# Nanobody mutations at the surface of a Chloroflexota NIPSNAP domain

An arginine projects from a β-strand of the target, a NIPSNAP domain-containing protein from Chloroflexota, into a site that is otherwise rich in hydrophobic and acidic side chains. The binder is a nanobody (VHH) of 118 residues. None of its variants has been made or assayed, so all structures and effects on binding described here are computed.

Target sequence: MAIVERRIFYGKVGKRHLLIAQMRELDGLFQQFRIPFKTRLMSDFNSGSTDRIIFETEYDNPGDLEAAEAGGFSNPEAEQTFSQWSAKLNDLILYAEVNHWQNQD

Starting nanobody: QVKLEESGGGLVQAGGSLRLSCAASGRTSSIFETGWFRQTPGKERELVAAIESTLFITHYADSVKGRFTISRDNAKSTVYLQMNSLKPEDTAVYYCAAKLYGDDLDYWGPGTQVTVSS

Predicted starting complex, target first:
Amino acid sequence: MAIVERRIFYGKVGKRHLLIAQMRELDGLFQQFRIPFKTRLMSDFNSGSTDRIIFETEYDNPGDLEAAEAGGFSNPEAEQTFSQWSAKLNDLILYAEVNHWQNQD
Amino acid sequence: QVKLEESGGGLVQAGGSLRLSCAASGRTSSIFETGWFRQTPGKERELVAAIESTLFITHYADSVKGRFTISRDNAKSTVYLQMNSLKPEDTAVYYCAAKLYGDDLDYWGPGTQVTVSS
Repeated sequence: MAIVERRIFYGKVGKRHLLIAQMRELDGLFQQFRIPFKTRLMSDFNSGSTDRIIFETEYDNPGDLEAAEAGGFSNPEAEQTFSQWSAKLNDLILYAEVNHWQNQD
Repeated sequence: QVKLEESGGGLVQAGGSLRLSCAASGRTSSIFETGWFRQTPGKERELVAAIESTLFITHYADSVKGRFTISRDNAKSTVYLQMNSLKPEDTAVYYCAAKLYGDDLDYWGPGTQVTVSS
């Protein structure tokens, strides 16, 4: 059964477009380091929280996530690159939440 | 299972620096987040800093932002907390904790004392 990791980023006022661009850059980094996550990016639509965005990654099973962890994310070049990416994120958000869901389909 | 062991605590003068280490052993590839917590007597443990294993996203308590830095060394399965510009109010027992994929339980180290003298 697929596992979905949902991240909810609470963006700083006026940073929404930069936050969206930052998350699209992340997809490129997954490809660069051969991390096989299926991704989805959504922004808040027609509600009171227009600076909130959702980024989801999906894996077919927990073993795929553990393999990505042991492989691509453990690469020293990846650690540096993702750390630089995440440092830029701090200028765009107030905070983030993460949840894990198992598809029941 | 994962075991966590803290080191690097001790006594330091205000304005000084310490670096805490949290060495993980066992099923370390299942860890998705490692954090540092601290506790003073009679109070609840509070989050100090955390780092994610995949995206390296970091979180800091407001009271330590700009002074503390969390980082990882994946080759050593070790997470570090660099503590600079220490204040007496940073005095606490510091605990390392980890969250694992597919496990509802948090894993905790035994803790290390940090004492900041004025």

Residues are numbered sequentially along each chain, without an antibody numbering scheme, and all mutations are in the nanobody. Each design is built on and compared with the template, meaning the best design up to that point.

## Across the three CDR loops

The first design carries E52W/T58Q in CDR2 and is expected to be a weaker binder than the starting nanobody. An acid gives way to a bulky aromatic ring, and a short polar side chain to a longer one. Neither molecule can be placed reliably on the target, so there are no contacts to explain the result, and the two effects cannot be separated.

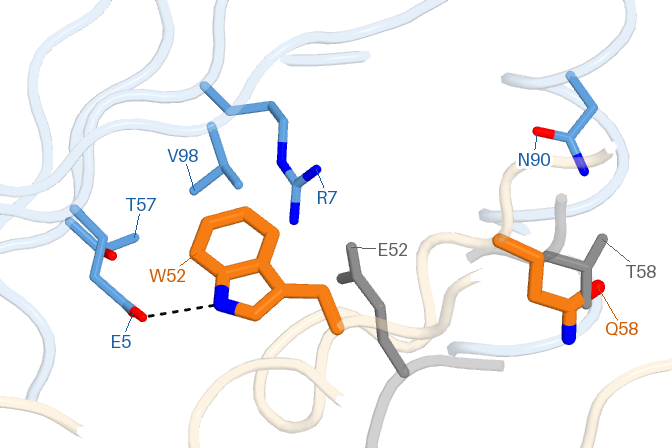
E52W/T58Q near target E5, R7, N90 and V98, with old side chains in gray, new ones in orange and target residues in blue. In every panel, a dashed line is a polar contact in that particular model; the text goes by what most predictions agree on, which may be fewer bonds.

With Y101W in CDR3, the prediction is for a weaker binder. Tryptophan keeps the position aromatic while enlarging the ring and removing the hydroxyl. The binding mode remains uncertain, so the loss cannot be tied to either property.

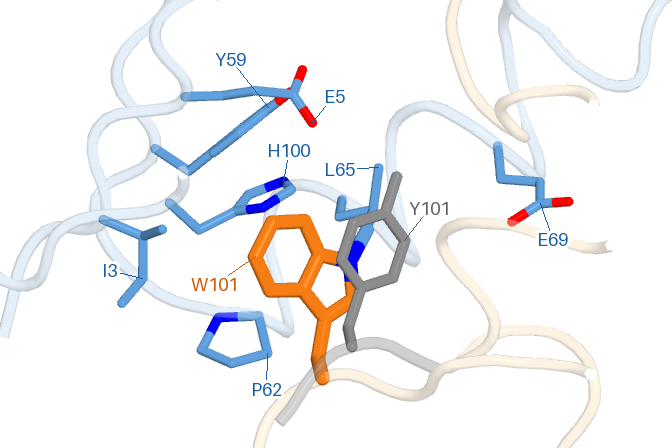
Y101W with target E5, Y59, P62, L65 and H100.

L55I, in CDR2, is expected to make the nanobody a weaker binder. Isoleucine matches leucine in size and hydrophobicity but branches closer to the backbone. Shape may therefore matter here, although there is no dependable model of the complex to confirm it.

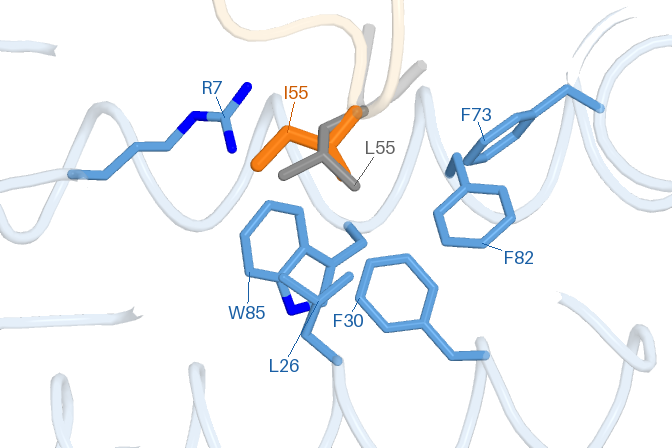
L55I among target R7, L26, F30, F73, F82 and W85.

The design with I57G is predicted to be a weaker binder. Glycine removes a hydrophobic side chain from CDR2 and makes the backbone more flexible. Either could be costly, but the nanobody's position is too uncertain to tell.

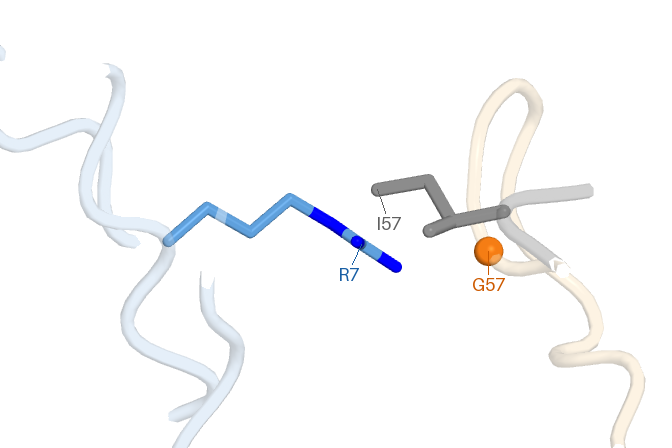
I57G near target R7, with the old binder laid onto the new pose.

F56D, at the neighboring CDR2 position, gives what is expected to be a weaker binder. A large nonpolar ring becomes a small carboxylate, which is much harder to take out of water. This is a plausible cause, though no trustworthy contacts support it.

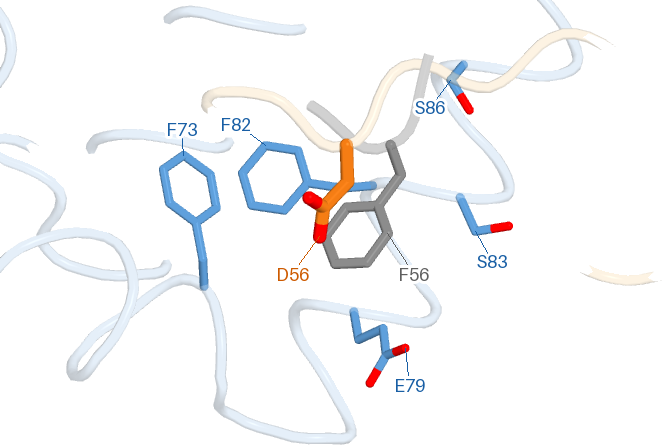
F56D with target F73, E79, F82, S83 and S86.

For Y101A, a weaker binder is expected. Alanine trims the CDR3 side chain to a methyl group, so both enlarging and shrinking this tyrosine have been unfavorable. The orientation on the target is still unresolved.

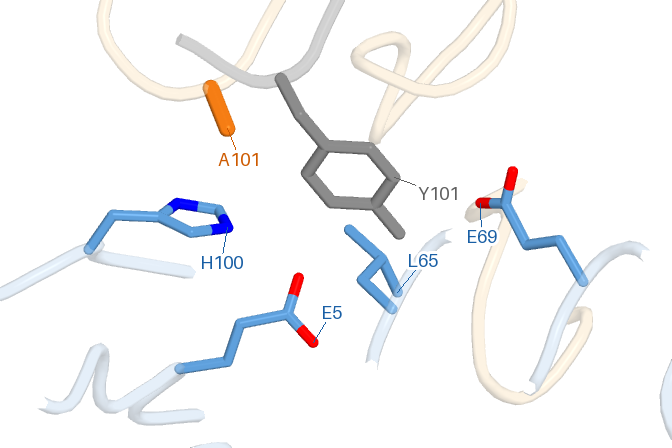
Y101A with target E5, L65, E69 and H100.

F32L in CDR1 yields a predicted weaker binder. Leucine stays hydrophobic but lacks the broad, flat face of phenylalanine. No reliable interface is available to show why that matters, and the starting nanobody remains the template.

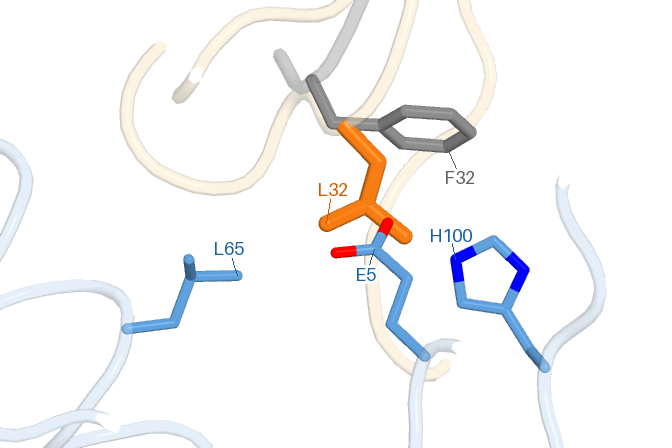
F32L with target E5, L65 and H100.

## CDR2 between strand and helix

The H59N design is expected to be a stronger binder and becomes the template. The nanobody now takes a well-defined position, in which its N59 forms a hydrogen bond to the backbone of target A96, a strand residue. A short amide suits exposed backbone groups because it can both donate and accept hydrogen bonds. This bond may help to fix the loop, although the earlier complex is too uncertain to show what histidine does in its place.

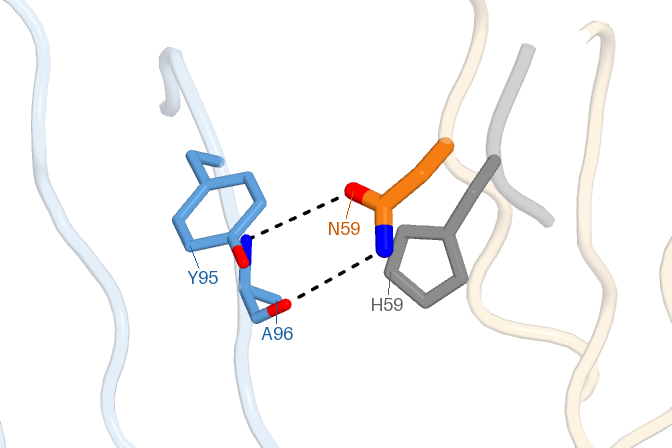
H59N beside target Y95 and A96.

Adding T54H in CDR2 produces an expected stronger binder, and the mutation is carried forward. In the template, T54 hydrogen-bonds to target R7 and rests against E69 and F73 on a target helix. H54 keeps the two helix contacts but gives up the bond to R7. The nanobody also loses a hydrogen bond from S53 to target E69 and a contact between L55 and target W85. An imidazole ring may sit better against F73 than threonine does, but the contact changes are all losses and do not account for the gain.

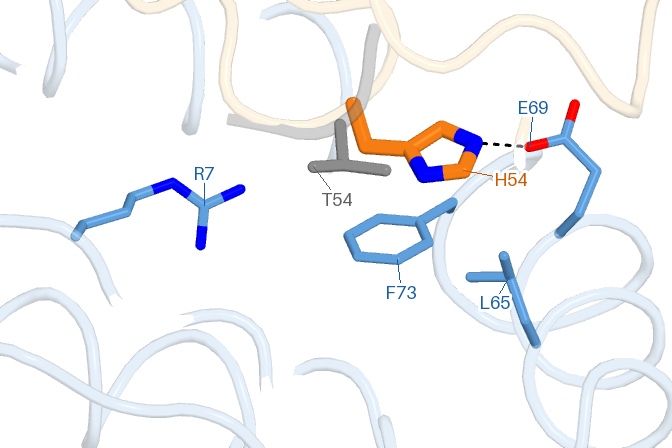
T54H with target R7, L65, E69 and F73.

## The acidic patch and the surroundings of R7

S29K/Y101R places positive charges in CDR1 and CDR3. The result is expected to be a stronger binder, and both mutations enter the template. Position 29 stays peripheral, with serine grazing target E69 and lysine grazing E69 and S74. At position 101, tyrosine hydrogen-bonds to target E5 and lies against L65 and H100. Arginine leaves H100 but keeps L65, and it lies along E5 and forms a salt bridge with it, despite coming close to the positive charge of target R7.

Elsewhere, nanobody F32 gains contacts with target E5 and R7, while H54 loses its contact with E69. The salt bridge is a likely contributor, since arginine offers a charge for the glutamate and a long aliphatic stem for the leucine. Neither mutation is examined alone, however, so the credit cannot be divided.

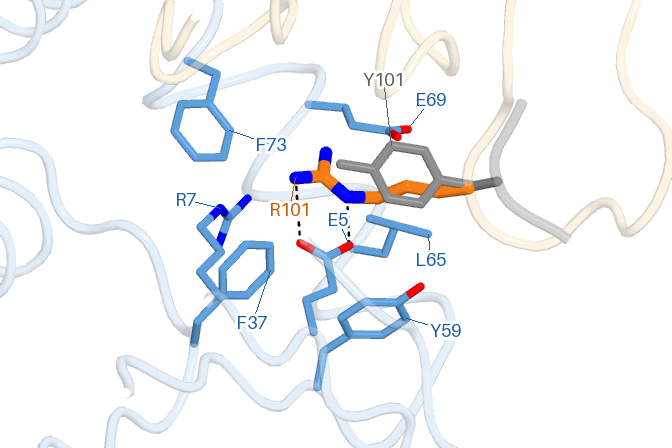
Y101R with target E5, R7, Y59, L65 and E69.

The next design combines F32R in CDR1 with L55T in CDR2, and it is expected to be a much weaker binder. In the template, F32 covers E5, R7, V98 and H100 on the target's strands. R32 reaches only H100, to which it adds a hydrogen bond. L55 sits in a pocket formed by target R7, L26, F30, F73 and F82, whereas the smaller, more polar T55 only brushes R7, F82, W85 and S86.

Nanobody N59 also loses its hydrogen bond and contact with target A96. H54 regains target E69 and hydrogen-bonds to it, but this evidently does not compensate. The loss of nonpolar contact at both mutated sites probably contributes, in unknown proportions.

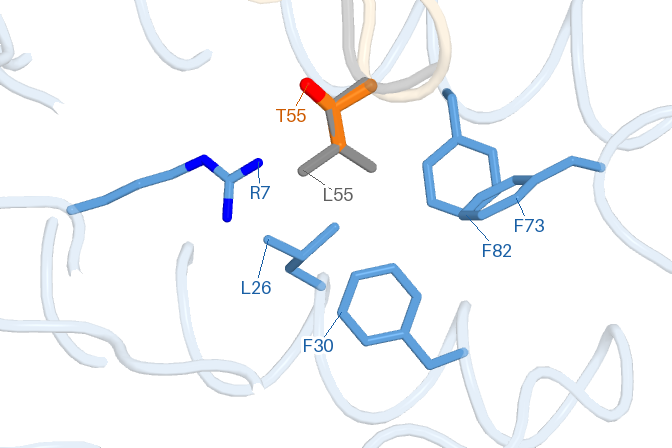
L55T with target R7, L26, F30, F73 and F82.

E52L alone is enough to give a much weaker binder in the prediction. E52 of CDR2 forms a salt bridge with target R7, and leucine trades it for a nonpolar contact with target V98. Nanobody F32 loses its contacts with E5 and R7, and R101 is no longer close to R7. Neither the new contact nor relief from that like-charge pairing offsets the loss, which suggests that R7 needs an acidic partner at the interface. The earlier E52W/T58Q result is consistent with this reading.

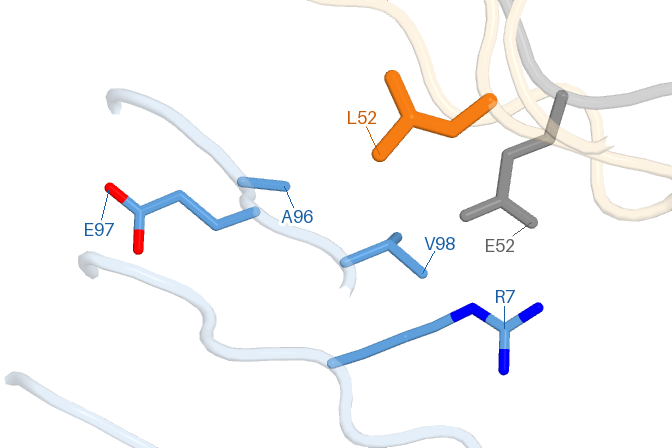
E52L with target R7, A96 and V98.

From N59Y/R101L, which alters CDR2 and CDR3, a much weaker binder is expected. Y59 makes only a glancing contact with target A96, and the backbone hydrogen bond formed by asparagine is gone. L101 finds a largely nonpolar surface on target Y59, P62, L65 and H100, but cannot keep the salt bridge with E5.

Nanobody F32 loses contact with target E5, R7 and V98. New hydrogen bonds appear from nanobody S30 to target E66, and from S53 and H54 to target E69, without rescuing the design. The polar interactions of N59 and R101 seem to be worth more than what replaces them, although this pair of mutations cannot show which matters more.

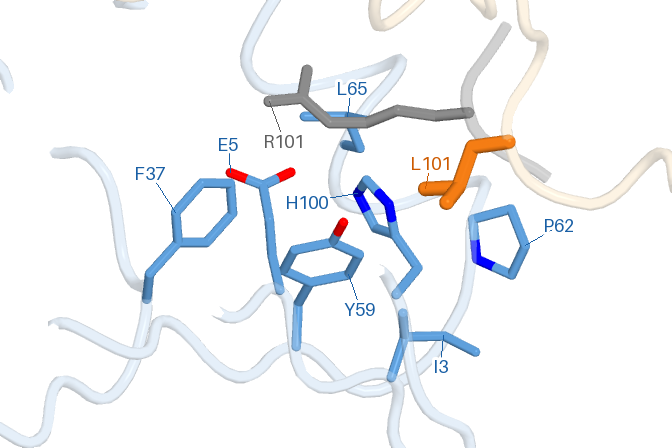
R101L with target I3, E5, Y59, P62, L65 and H100.

S30D in CDR1 is expected to leave binding essentially unchanged, and the template keeps its serine. S30 only skims target E69, and D30 has no persistent contact with the target. Nanobody H54 regains E69, while F32 loses E5 and R7. The position probably lies far enough out in solvent for an added negative charge to matter little.

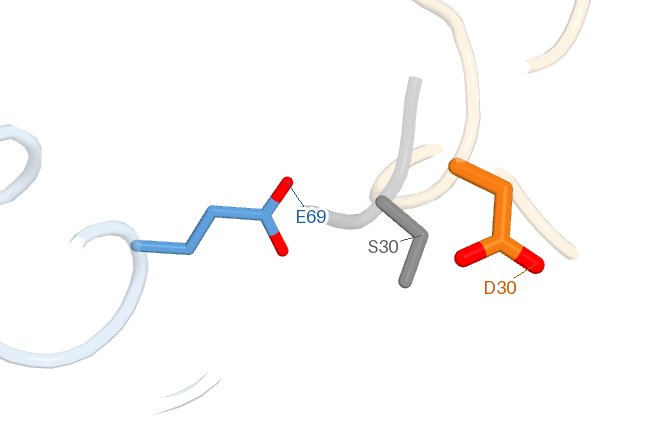
S30D near target E69.

With G102R in CDR3, the nanobody is expected to be a stronger binder, and this design becomes the template. Glycine makes no lasting contact with the target. Arginine lies against target L65 and forms salt bridges with E66 and E69 on the same helix. Its length and charge appear well matched to a leucine with glutamates beside it, and the gain comes despite lost contacts between nanobody F32 and target R7, and between nanobody N59 and target A96.

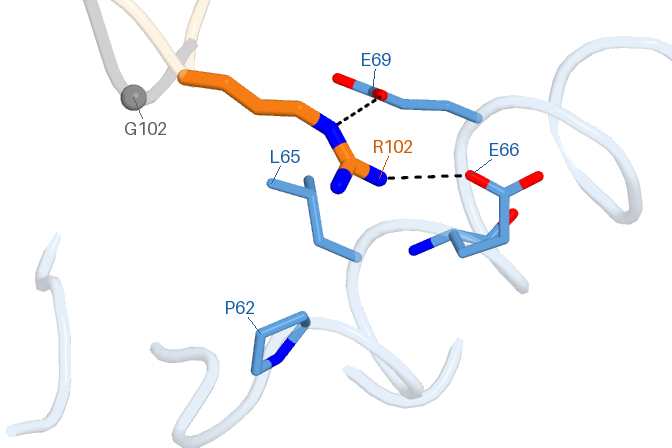
G102R with target P62, L65, E66 and E69.

L55Q in CDR2 leads to a prediction of a much weaker binder and is not retained. Glutamine hydrogen-bonds to target R7 and still touches F30 and F82, but it loses leucine's close fit against R7, L26 and F73. Restored contact between nanobody N59 and target A96 does not make up for this. A polar amide is probably a poor occupant of such a hydrophobic pocket. Taken with L55I and the paired L55T, the result suggests that the pocket prefers both the nonpolar character and the shape of leucine.

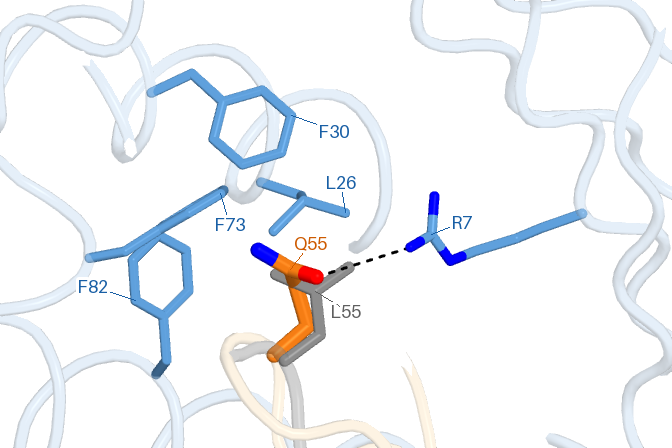
L55Q with target R7, L26, F30, F73 and F82.

## The whole interface

The best design overall carries S29K/T54H/H59N/Y101R/G102R. It is expected to be a much stronger binder than the starting nanobody, and its interface is modelled with confidence.

Final nanobody: QVKLEESGGGLVQAGGSLRLSCAASGRTKSIFETGWFRQTPGKERELVAAIESHLFITNYADSVKGRFTISRDNAKSTVYLQMNSLKPEDTAVYYCAAKLRRDDLDYWGPGTQVTVSS

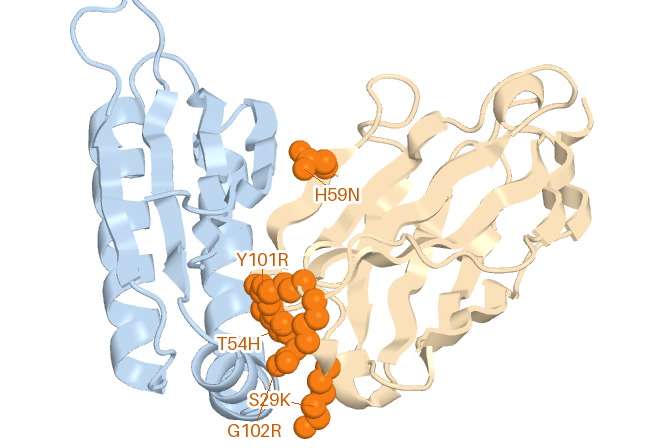
The final complex, with the target in pale blue, the nanobody in pale orange and side chains that differ from the start as orange spheres.

The predictions favor a hydrophobic CDR2 center set against the target's helices and the adjoining strand. Nanobody L55 fills the pocket of target R7, L26, F30, F73 and F82, with H54 beside it on F73. F56 lies against target E79, F82 and S83 and hydrogen-bonds through its backbone to S86, while I57 contacts target F9, W85 and L89. In CDR1, the ring of F32 covers target E5, V98 and H100.

Around this center, the models favor specific polar partners: an acid at nanobody position 52 for target R7, and a short amide at 59 for the backbone of target A96. Long, positive side chains suit CDR3, where R101 bridges to target E5 and E69, R102 bridges to E66 and E69, and both rest on L65. R101 also touches target Y59 and is tolerated near R7. Framework N74 adds a hydrogen bond to target E79, though its importance is not examined, and positions 29 and 30 remain peripheral.

The predictions argue against polar or β-branched residues at position 55, against giving up the large hydrophobic side chains at 32, 56 and 57, and against exchanging the charge at 52 for nonpolar bulk. In these models, an extra hydrogen bond does not repay the loss of a well-filled pocket or a well-placed salt bridge.